# Minibinder variants against a Pseudomonas ChsH2 zinc ribbon protein

The target is the ChsH2 rubredoxin-like zinc ribbon domain-containing protein from Pseudomonas.

Target sequence: MAFMIQQCAGCGQSSFPPRYCCPRCGEAQWQDVAAEAGRVAQATVVRARVGMAGGEHLHLASVELREGPVVIALTAGPLPPGTLVELAIDEQRRIVAQPACSDL

Starting binder sequence: HNEMYMSEEEMKKHMNFMNTIEKNMDKMKMSEEMKKEHRKIKKMFKEAGGMKAAAEIMEEHLLKILRAL

Predicted complex (target, then binder):
């Protein structure tokens, strides 16, 4: 599922998460745009339950979107800072990212 | 080593991640309440020296940011 952010119909500023009015110009009219690409700023691993179930690990990345916003996304594994990623939404409405620059 | 503590490498990654969020709070559109909570939790985790109990609080905070839509 595509990761959608909002673009102000008045001034064109991209914004996420959704807001009622554009913080830049005050316009309440928004357009949905797909945020397909970003760059990893930092990454870490979160442990769901340390010392109980052996813990599932969640890999998180802070991602700078091409459009300007910064978001937190889940990744399949650790990603170095600077990694180019593609963004999507999973079935649980979580932002997910995976490497986009595929010379594979 | 003591199983009450995360590794130094993992603690460093957590601290770097929190620092990056702090630098980008405006780009992330964080509310003033969330900004205050973020700073408080970062300080608490740093002072706890990587104790797993403190890490759970920080990690819950990170998951809360992840789910904010």
């Amino acid at each position: 599922m595509a990761f959608m952010i909002q673009q102000c119909a008045g001034c064109g500023q991209s914004s996420f998460p959704p807001r009622y009015c554009c913080p830049r110009c005050g316009e309440a009219q928004w357009q949905d745009v797909a945020a397909e690409a970003g760059r990893v700023a930092q990454a870490t691993v979160v442990r769901a339950r340390v010392g109980m179930a052996g813990g599932e690990h969640l890999h998180l990345a802070s991602v700078e979107l091409r459009e300007g916003p910064v978001v937190i996304a889940l990744t399949a594994g650790p990603l170095p800072p600077g990694t180019l990623v593609e963004l999507a939404i999973d079935e649980q409405r979580r932002i997910v990212a995976q490497p986009a620059c595929s010379d594979l | 080593h003591n199983e009450m503590y995360m590794s130094e490498e993992e603690m460093k990654k957590h601290m770097n991640f929190m620092n990056t969020i702090e630098k980008n709070m405006d780009k992330m559109k964080m509310s003033e309440e969330m900004k205050k909570e973020h700073r408080k939790i970062k300080k608490m985790f740093k002072e706890a020296g990587g104790m797993k109990a403190a890490a759970e609080i920080m990690e819950e905070h990170l998951l809360k940011i992840l789910r904010a839509l």

Every structure and every effect on binding described here is predicted by computation, not measured.

## 1. H14D

His14, on the binder's first helix, rests against target Thr44 and hydrogen-bonds to it. With aspartate in its place, the modelled interface deteriorates, and the starting design remains the parent. Asp14 keeps the hydrogen bond but loses the packing, while binder Glu59 gains contact with target Arg47. The histidine ring probably offers a useful surface that the smaller carboxylate cannot replace.

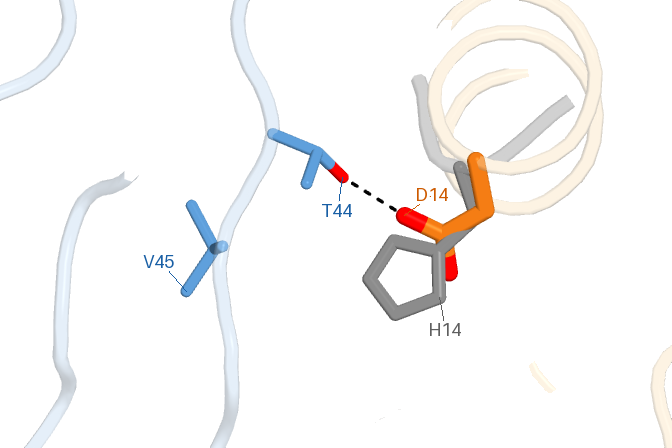
H14D beside target Thr44 and Val45, with the old side chain in gray, the new one in orange and target residues in blue. The close-ups each come from a single predicted structure, whose polar contacts are dashed; the description keeps to bonds found in a majority of the models.

## 2. E59L + L69W

Binder Glu59, on the third helix, touches target Val46 and hydrogen-bonds to the backbone of Arg47; the binder's terminal Leu69 meets target Phe16. The modelled interface deteriorates, so the pair is dropped. The variant cannot be placed reliably on the target, leaving its contacts unknown. A leucine side chain cannot make the glutamate's hydrogen bond, and tryptophan may crowd the terminus, so either substitution could be responsible.

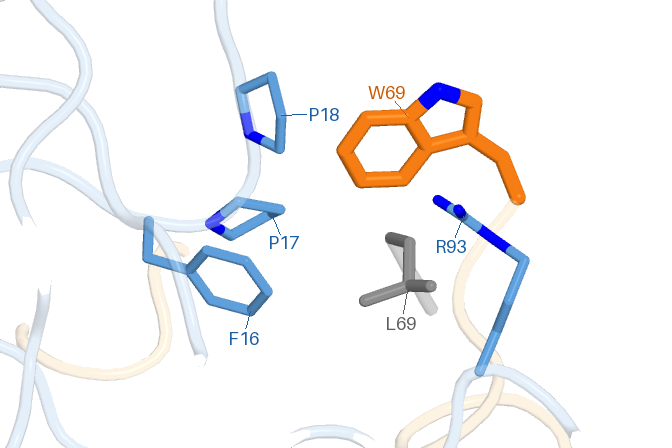
L69W, overlaid on the parent's pose, near target Phe16, Pro17, Pro18 and Arg93.

## 3. L66F

Leu66, on the binder's third helix, lies along the target strand formed by Ile72, Ala73 and Leu74. This substitution improves the modelled interface, and the variant becomes the parent. Phe66 keeps those partners and also reaches target Leu60 and Arg94. The broad aromatic ring appears to cover this largely hydrophobic patch more fully than leucine does.

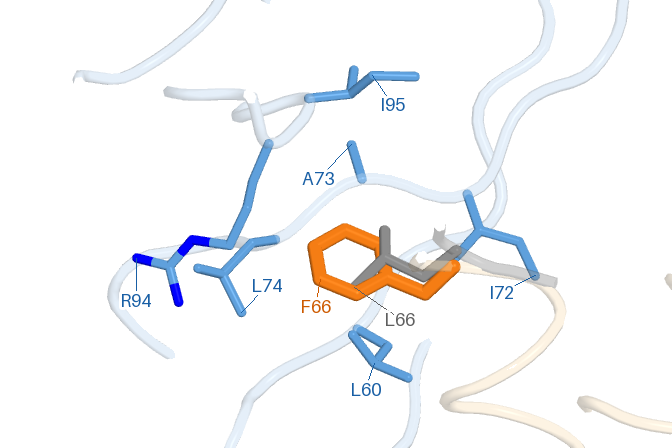
L66F among target Leu60, Ile72, Ala73, Leu74 and Arg94.

## 4. I65E + L69F

In the parent, binder Ile65 sits against target Ile72, and binder Leu69 against target Phe16 and Ile95. The modelled interface deteriorates sharply, and neither substitution is kept. No dependable bound arrangement emerges. Putting a carboxylate against hydrophobic Ile72 is plausibly costly, but its effect cannot be separated from that of the larger ring at the terminus.

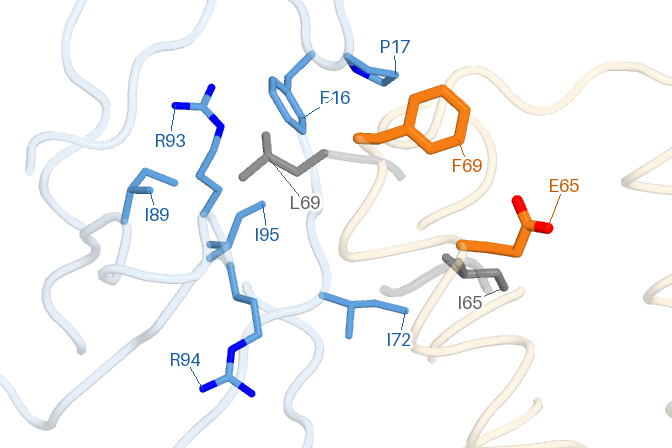
I65E + L69F, overlaid on the parent's pose, near target Phe16, Pro17, Ile72 and Ile95.

## 5. N24I

Asn24, on the binder's first helix, contacts target Val70. With isoleucine here the modelled interface deteriorates, and asparagine stays. Ile24 still meets Val70, but binder Lys27 no longer nestles against that valine, and binder Met28 loses both it and target Ile72. Although isoleucine suits valine chemically, its branched shape may displace the neighbouring part of the binder.

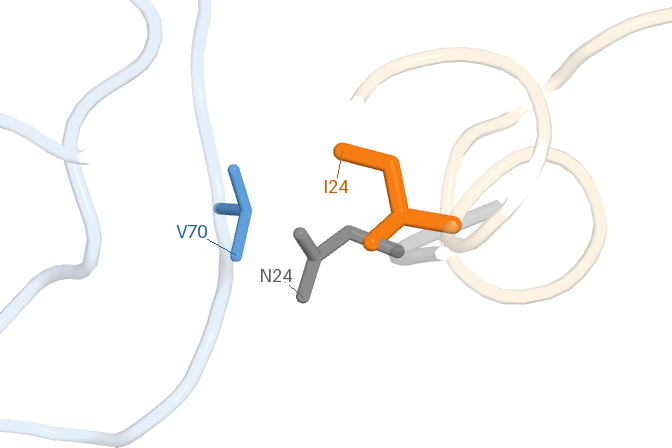
N24I next to target Val70.

## 6. K13M + K29G

Binder Lys13, on the first helix, only grazes target Ala43 and Thr44, while Lys29, in the loop after that helix, leans on target Phe16 and Pro17. The modelled interface improves, and both substitutions carry forward. Met13 settles against target Thr44 and Val45, and binder His14 gives up its packing with Thr44. Gly29 retains just a faint contact with the lysine's partners. Methionine may supply better nonpolar contact and glycine may relax the loop, but neither effect is isolated.

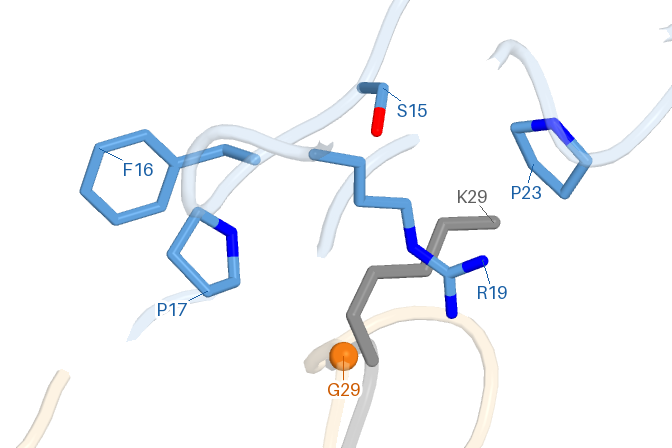
K29G near target Ser15, Phe16, Pro17 and Arg19.

## 7. E60Q

Glu60, on the binder's third helix, makes marginal contact with target Arg49. Swapping the acid for an amide leaves the modelled interface essentially unchanged, so the parent stands. Gln60 lies more closely against Arg49, with no evident benefit. This suggests a peripheral site where the negative charge contributes little.

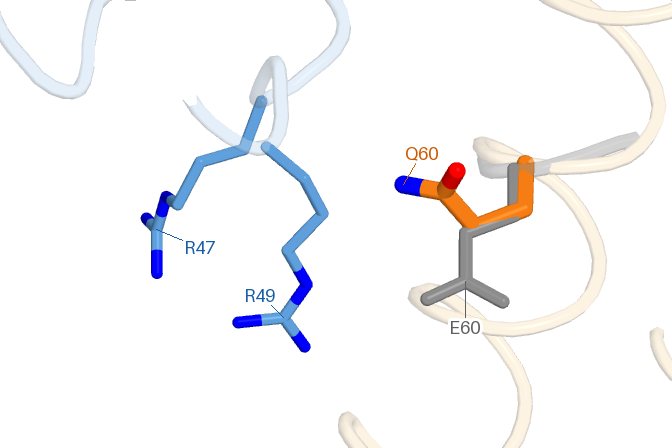
E60Q with target Arg47 and Arg49.

## 8. N16E

Binder Asn16 touches target Gln42 from the first helix. The modelled interface holds steady, and the substitution is not adopted. Glu16 meets the same glutamine. This polar contact seems to tolerate a longer, charged side chain without gaining from it.

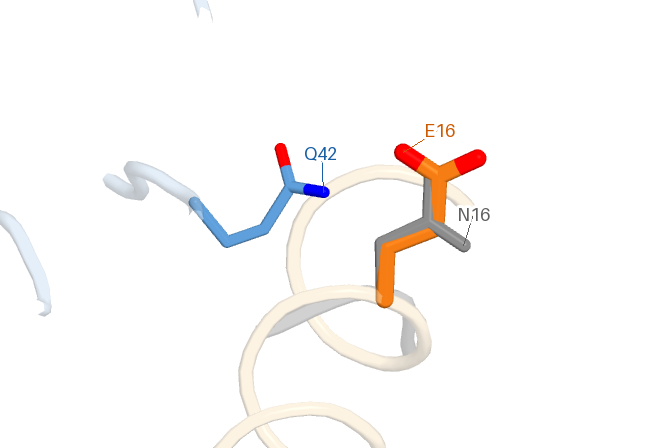
N16E beside target Gln42.

## 9. N24I

The substitution from variant 5 is now made in the parent carrying Met13 and Gly29, where binder Asn24 still contacts target Val70. A large deterioration of the modelled interface follows, and Asn24 is retained. Ile24 stays against Val70, but binder Lys27 and Met28 lose their packing there, and this time the backbone-to-backbone hydrogen bond between Lys27 and Val70 also disappears. Losing that bond may explain the heavier penalty in this background.

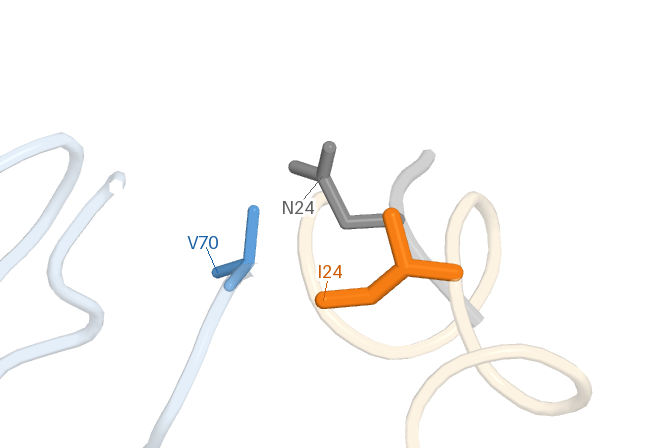
N24I and target Val70.

## 10. L62S

Leu62, on the binder's third helix, only brushes target Thr44, Val46 and Leu60 in this parent. The modelled interface deteriorates with serine, so leucine remains. Ser62 has tenuous contact with Val46 and Leu60. Binder Glu59 loses its hydrogen bond to the target Arg47 backbone, although binder Ile21 gains contact with target Ile72. Leucine's bulk and helical preference probably help position the third helix, even where its own contacts are light.

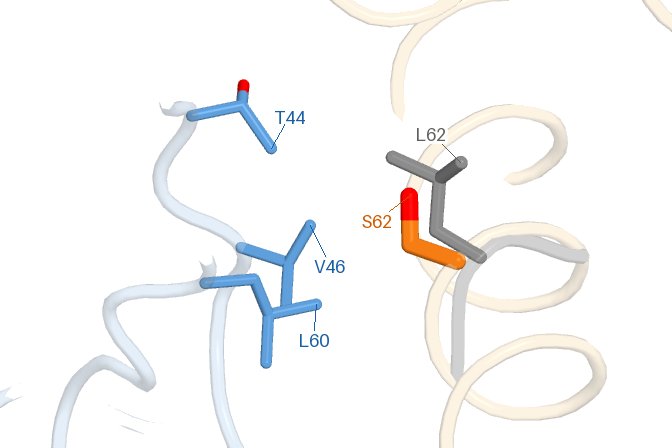
L62S facing target Thr44, Val46 and Leu60.

## 11. T20L + M28V

On the first helix, binder Thr20 meets target Gln42, and binder Met28 spans target Val70 and Ile72. Together the substitutions make the modelled interface deteriorate, and both are set aside. Leu20 adds target Ala41, whereas Val28 reaches only Val70. Elsewhere, binder Glu10 forms a salt bridge with target Arg47, binder His14 regains packing with target Thr44, and a backbone hydrogen bond links binder Asp26 to target Arg19. Losing methionine's reach may outweigh these gains, though Leu20 could also contribute to the decline.

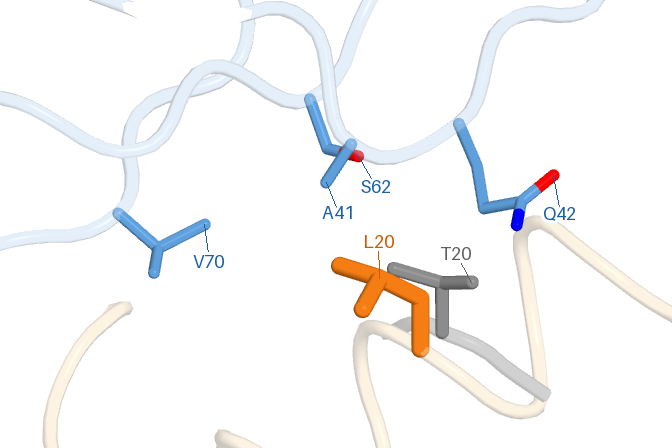
T20L near target Ala41, Gln42, Ser62 and Val70.

## 12. F17W

Phe17, on the binder's first helix, lies across several target strands, touching Gln42, Ala43, Thr44, Leu60, Ala61, Ser62 and Ile72. With tryptophan the modelled interface deteriorates, and the parent is kept. Trp17 touches the same residues. Binder Tyr5 and Glu10 even gain a backbone hydrogen bond and a salt bridge, respectively, with target Arg47, and binder Thr20 reaches target Ala41. The contacts do not explain the result; the larger indole may fit with some strain.

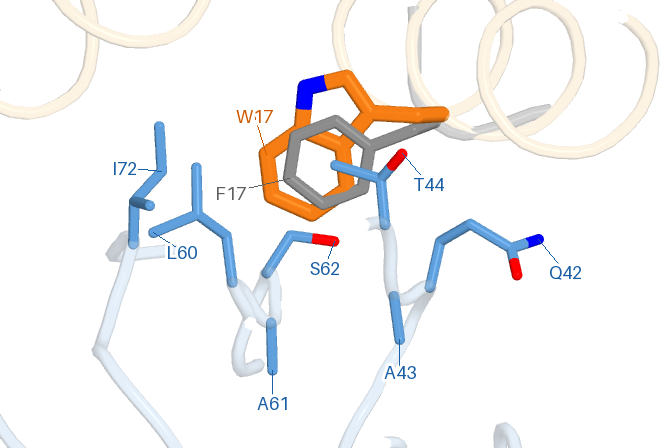
F17W over target Gln42, Thr44, Leu60, Ser62 and Ile72.

## 13. E60W

Binder Glu60, at the fringe of target Arg49, is exchanged for a large aromatic residue. The modelled interface neither improves nor deteriorates appreciably, and glutamate stays. Trp60 rests against the arginine. Aromatic rings can pair favorably with arginine, but as with glutamine, closer contact here seems to count for little.

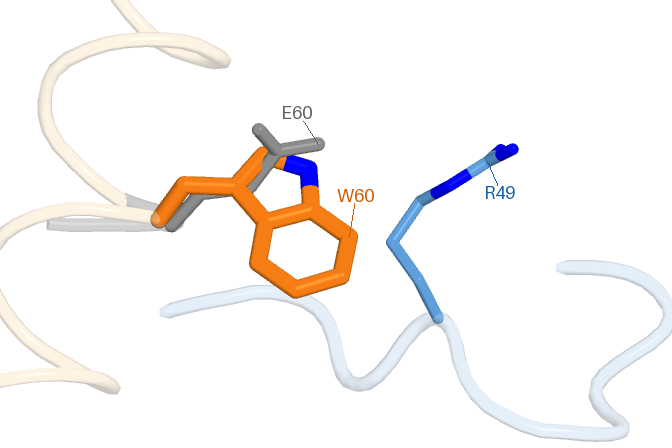
E60W alongside target Arg49.

## 14. E10L + F17Y

Binder Glu10, on the first helix, has no consistent target partner, while binder Phe17 covers the strand surface around target Thr44 and Leu60. The modelled interface comes out about the same, and neither substitution carries forward. Leu10 skims target Thr44 and Val45. Tyr17 keeps most of the ring's partners but loses target Ser62 and Ile72, while binder His14 and Thr20 gain packing with target Thr44 and Ala41, respectively. Tyrosine appears tolerable, although opposing effects of the two substitutions could be cancelling.

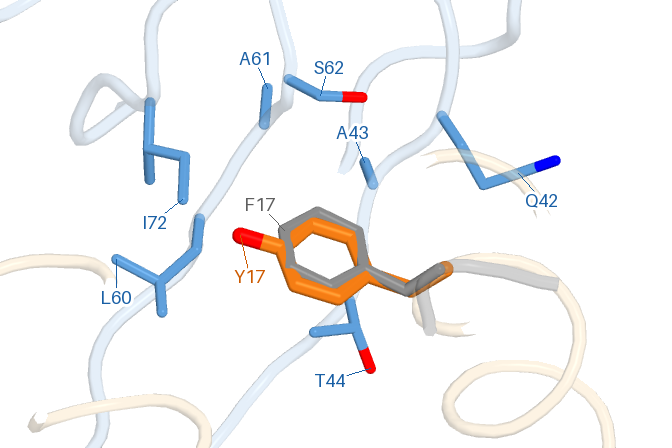
F17Y over target Gln42, Thr44, Leu60, Ser62 and Ile72.

## 15. I21F + M28S

Ile21, on the binder's first helix, is only just in reach of target Ile72, and binder Met28 contacts both that residue and target Val70. The modelled interface deteriorates, leaving the parent in place. Phe21 now engages Ile72, but Ser28 makes only glancing contact with target Phe16, Pro17 and Val70. Binder Phe17 loses target Leu60, while binder Thr20 gains target Ala41. Serine probably leaves hydrophobic surface uncovered, and the new ring may nudge Phe17; the variant does not distinguish these causes.

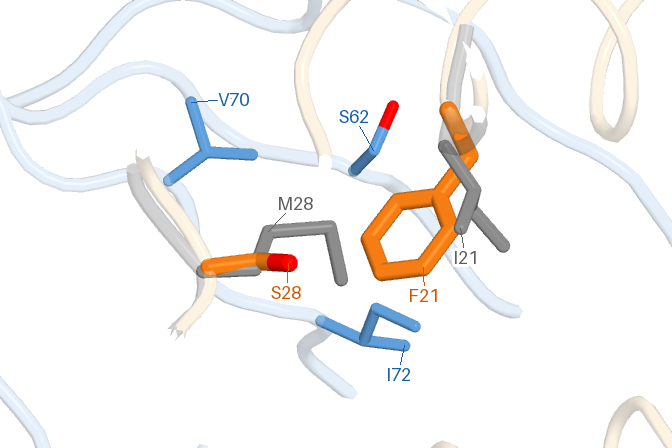
I21F + M28S near target Ser62, Val70 and Ile72.

## 16. F17V

Binder Phe17, which reaches from target Gln42 across to Ile72, is replaced by a small branched residue. The result is a deterioration of the modelled interface, so phenylalanine stays. Val17 retains target Gln42, Ala43 and Thr44 but loses Leu60, Ala61, Ser62 and Ile72, and binder Thr20 parts from Gln42. New packing by binder His14 and Ile21, against target Thr44 and Ile72 respectively, does not compensate. Valine is probably too short to bridge the strands.

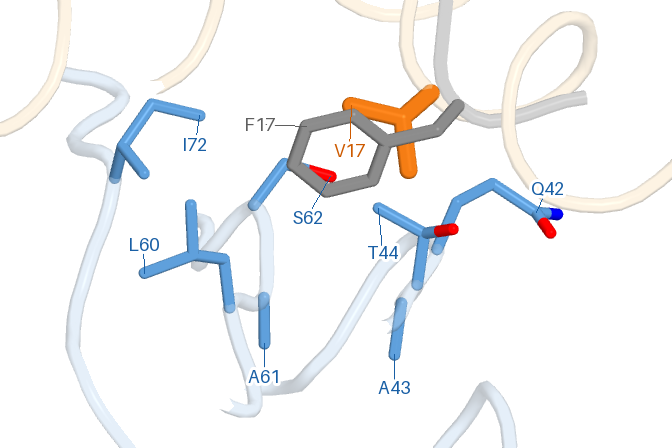
F17V over target Gln42, Thr44, Leu60, Ser62 and Ile72.

## 17. E60V + I65Y

On the third helix, binder Glu60 lightly touches target Arg49, and binder Ile65 sits against target Ile72. The modelled interface deteriorates, and the pair is discarded. Val60 has no lasting partner, while Tyr65 still meets Ile72. Binder Phe66 loses target Ala73 and binder Met13 loses target Thr44, although binder Glu10, His14 and Ile21 gain contacts. Since position 60 tolerates glutamine and tryptophan, crowding by tyrosine next to Phe66 is a plausible cause, but valine's poor helical preference could also matter.

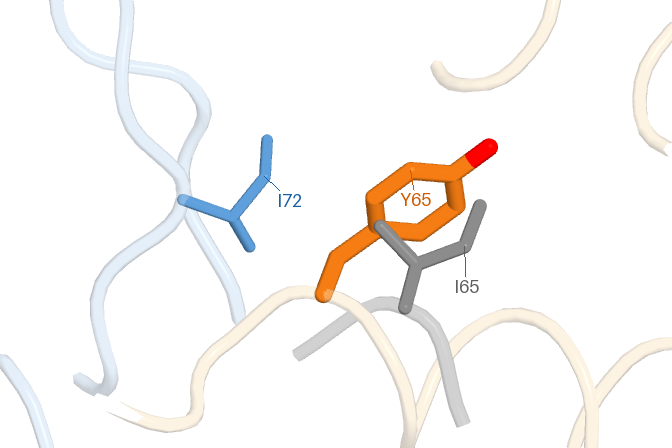
I65Y beside target Ile72.

## 18. L69Q

The binder's terminal Leu69 touches target Pro17 in this parent. With glutamine the modelled interface improves, making this variant the new parent. Gln69 lies against target Phe16, Ile72 and Ile95 and hydrogen-bonds to the Ile72 backbone. Its amide probably anchors the terminus by satisfying a polar backbone group among hydrophobic side chains, which leucine cannot do.

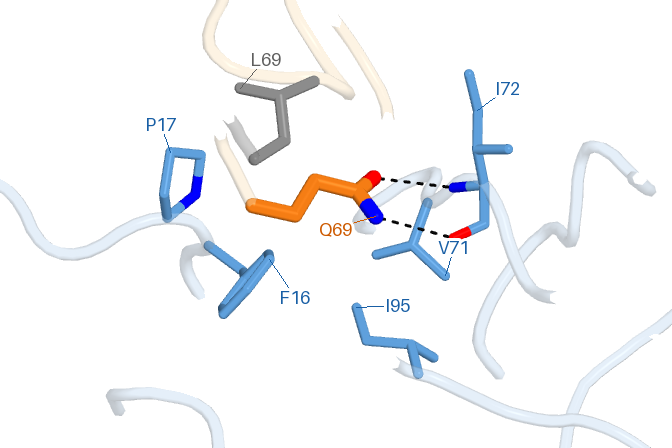
L69Q among target Phe16, Pro17, Val71, Ile72 and Ile95.

## 19. G29L + E60D

Binder Gly29 sits loosely by the target loop residues Phe16, Pro17 and Arg19, and binder Glu60 has no persistent contact in this parent. The modelled interface deteriorates markedly, and the parent is retained. Leu29 presses against those loop residues, Asp60 forms a salt bridge with target Arg49, and binder His14 recovers packing with target Thr44. These added contacts do not account for the decline. Leucine may restrict a turn that glycine allows, or aspartate may weaken the third helix.

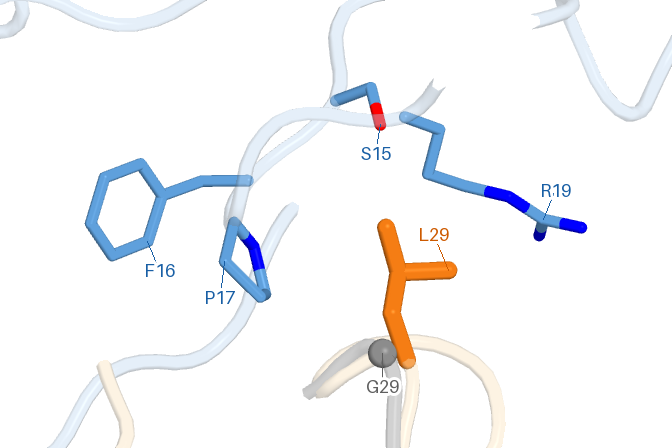
G29L near target Ser15, Phe16, Pro17 and Arg19.

## The resulting design

The best design is variant 18, which carries K13M + K29G + L66F + L69Q. Its modelled interface is greatly improved over the start and is predicted with confidence.

Final binder sequence: HNEMYMSEEEMKMHMNFMNTIEKNMDKMGMSEEMKKEHRKIKKMFKEAGGMKAAAEIMEEHLLKIFRAQ

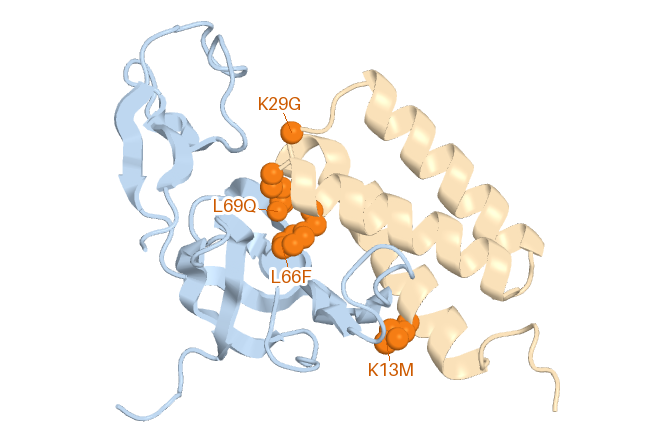
The whole final complex, with the target in pale blue, the binder in pale orange and the side chains that differ from the start as orange spheres.

## What this target wants from a binder

The predictions favor a binder that covers the target's strand surface around Leu60 and Ile72 with phenylalanines at binder positions 17 and 66. A single aromatic ring suits position 17: valine and tryptophan both fare worse, while tyrosine seems tolerated alongside E10L. Binder Met13, Met28, Leu62, Leu63 and Ile65 supply the surrounding hydrophobic contact with target Thr44, Val46, Val70 and Ile72.

The favored design also hydrogen-bonds to the target backbone at Arg47, Val70 and Ile72, through binder Glu59, the Lys27 backbone and Gln69, respectively. On the binder, histidine is preferred to aspartate at position 14 and asparagine to isoleucine at 24. Glycine at 29 is favored, though only ever assessed in paired substitutions. Positions 16 and 60 accept the single substitutions tried without benefit.

The predictions argue against shrinking binder Leu62 to serine. Less certainly, because the evidence comes from pairs, they also disfavor shortening Met28, replacing Glu59 with leucine, putting a charge or bulky ring at 65, and ending the binder with an aromatic residue. Extra contacts or salt bridges at the rim are not, by themselves, a sign of better predicted binding.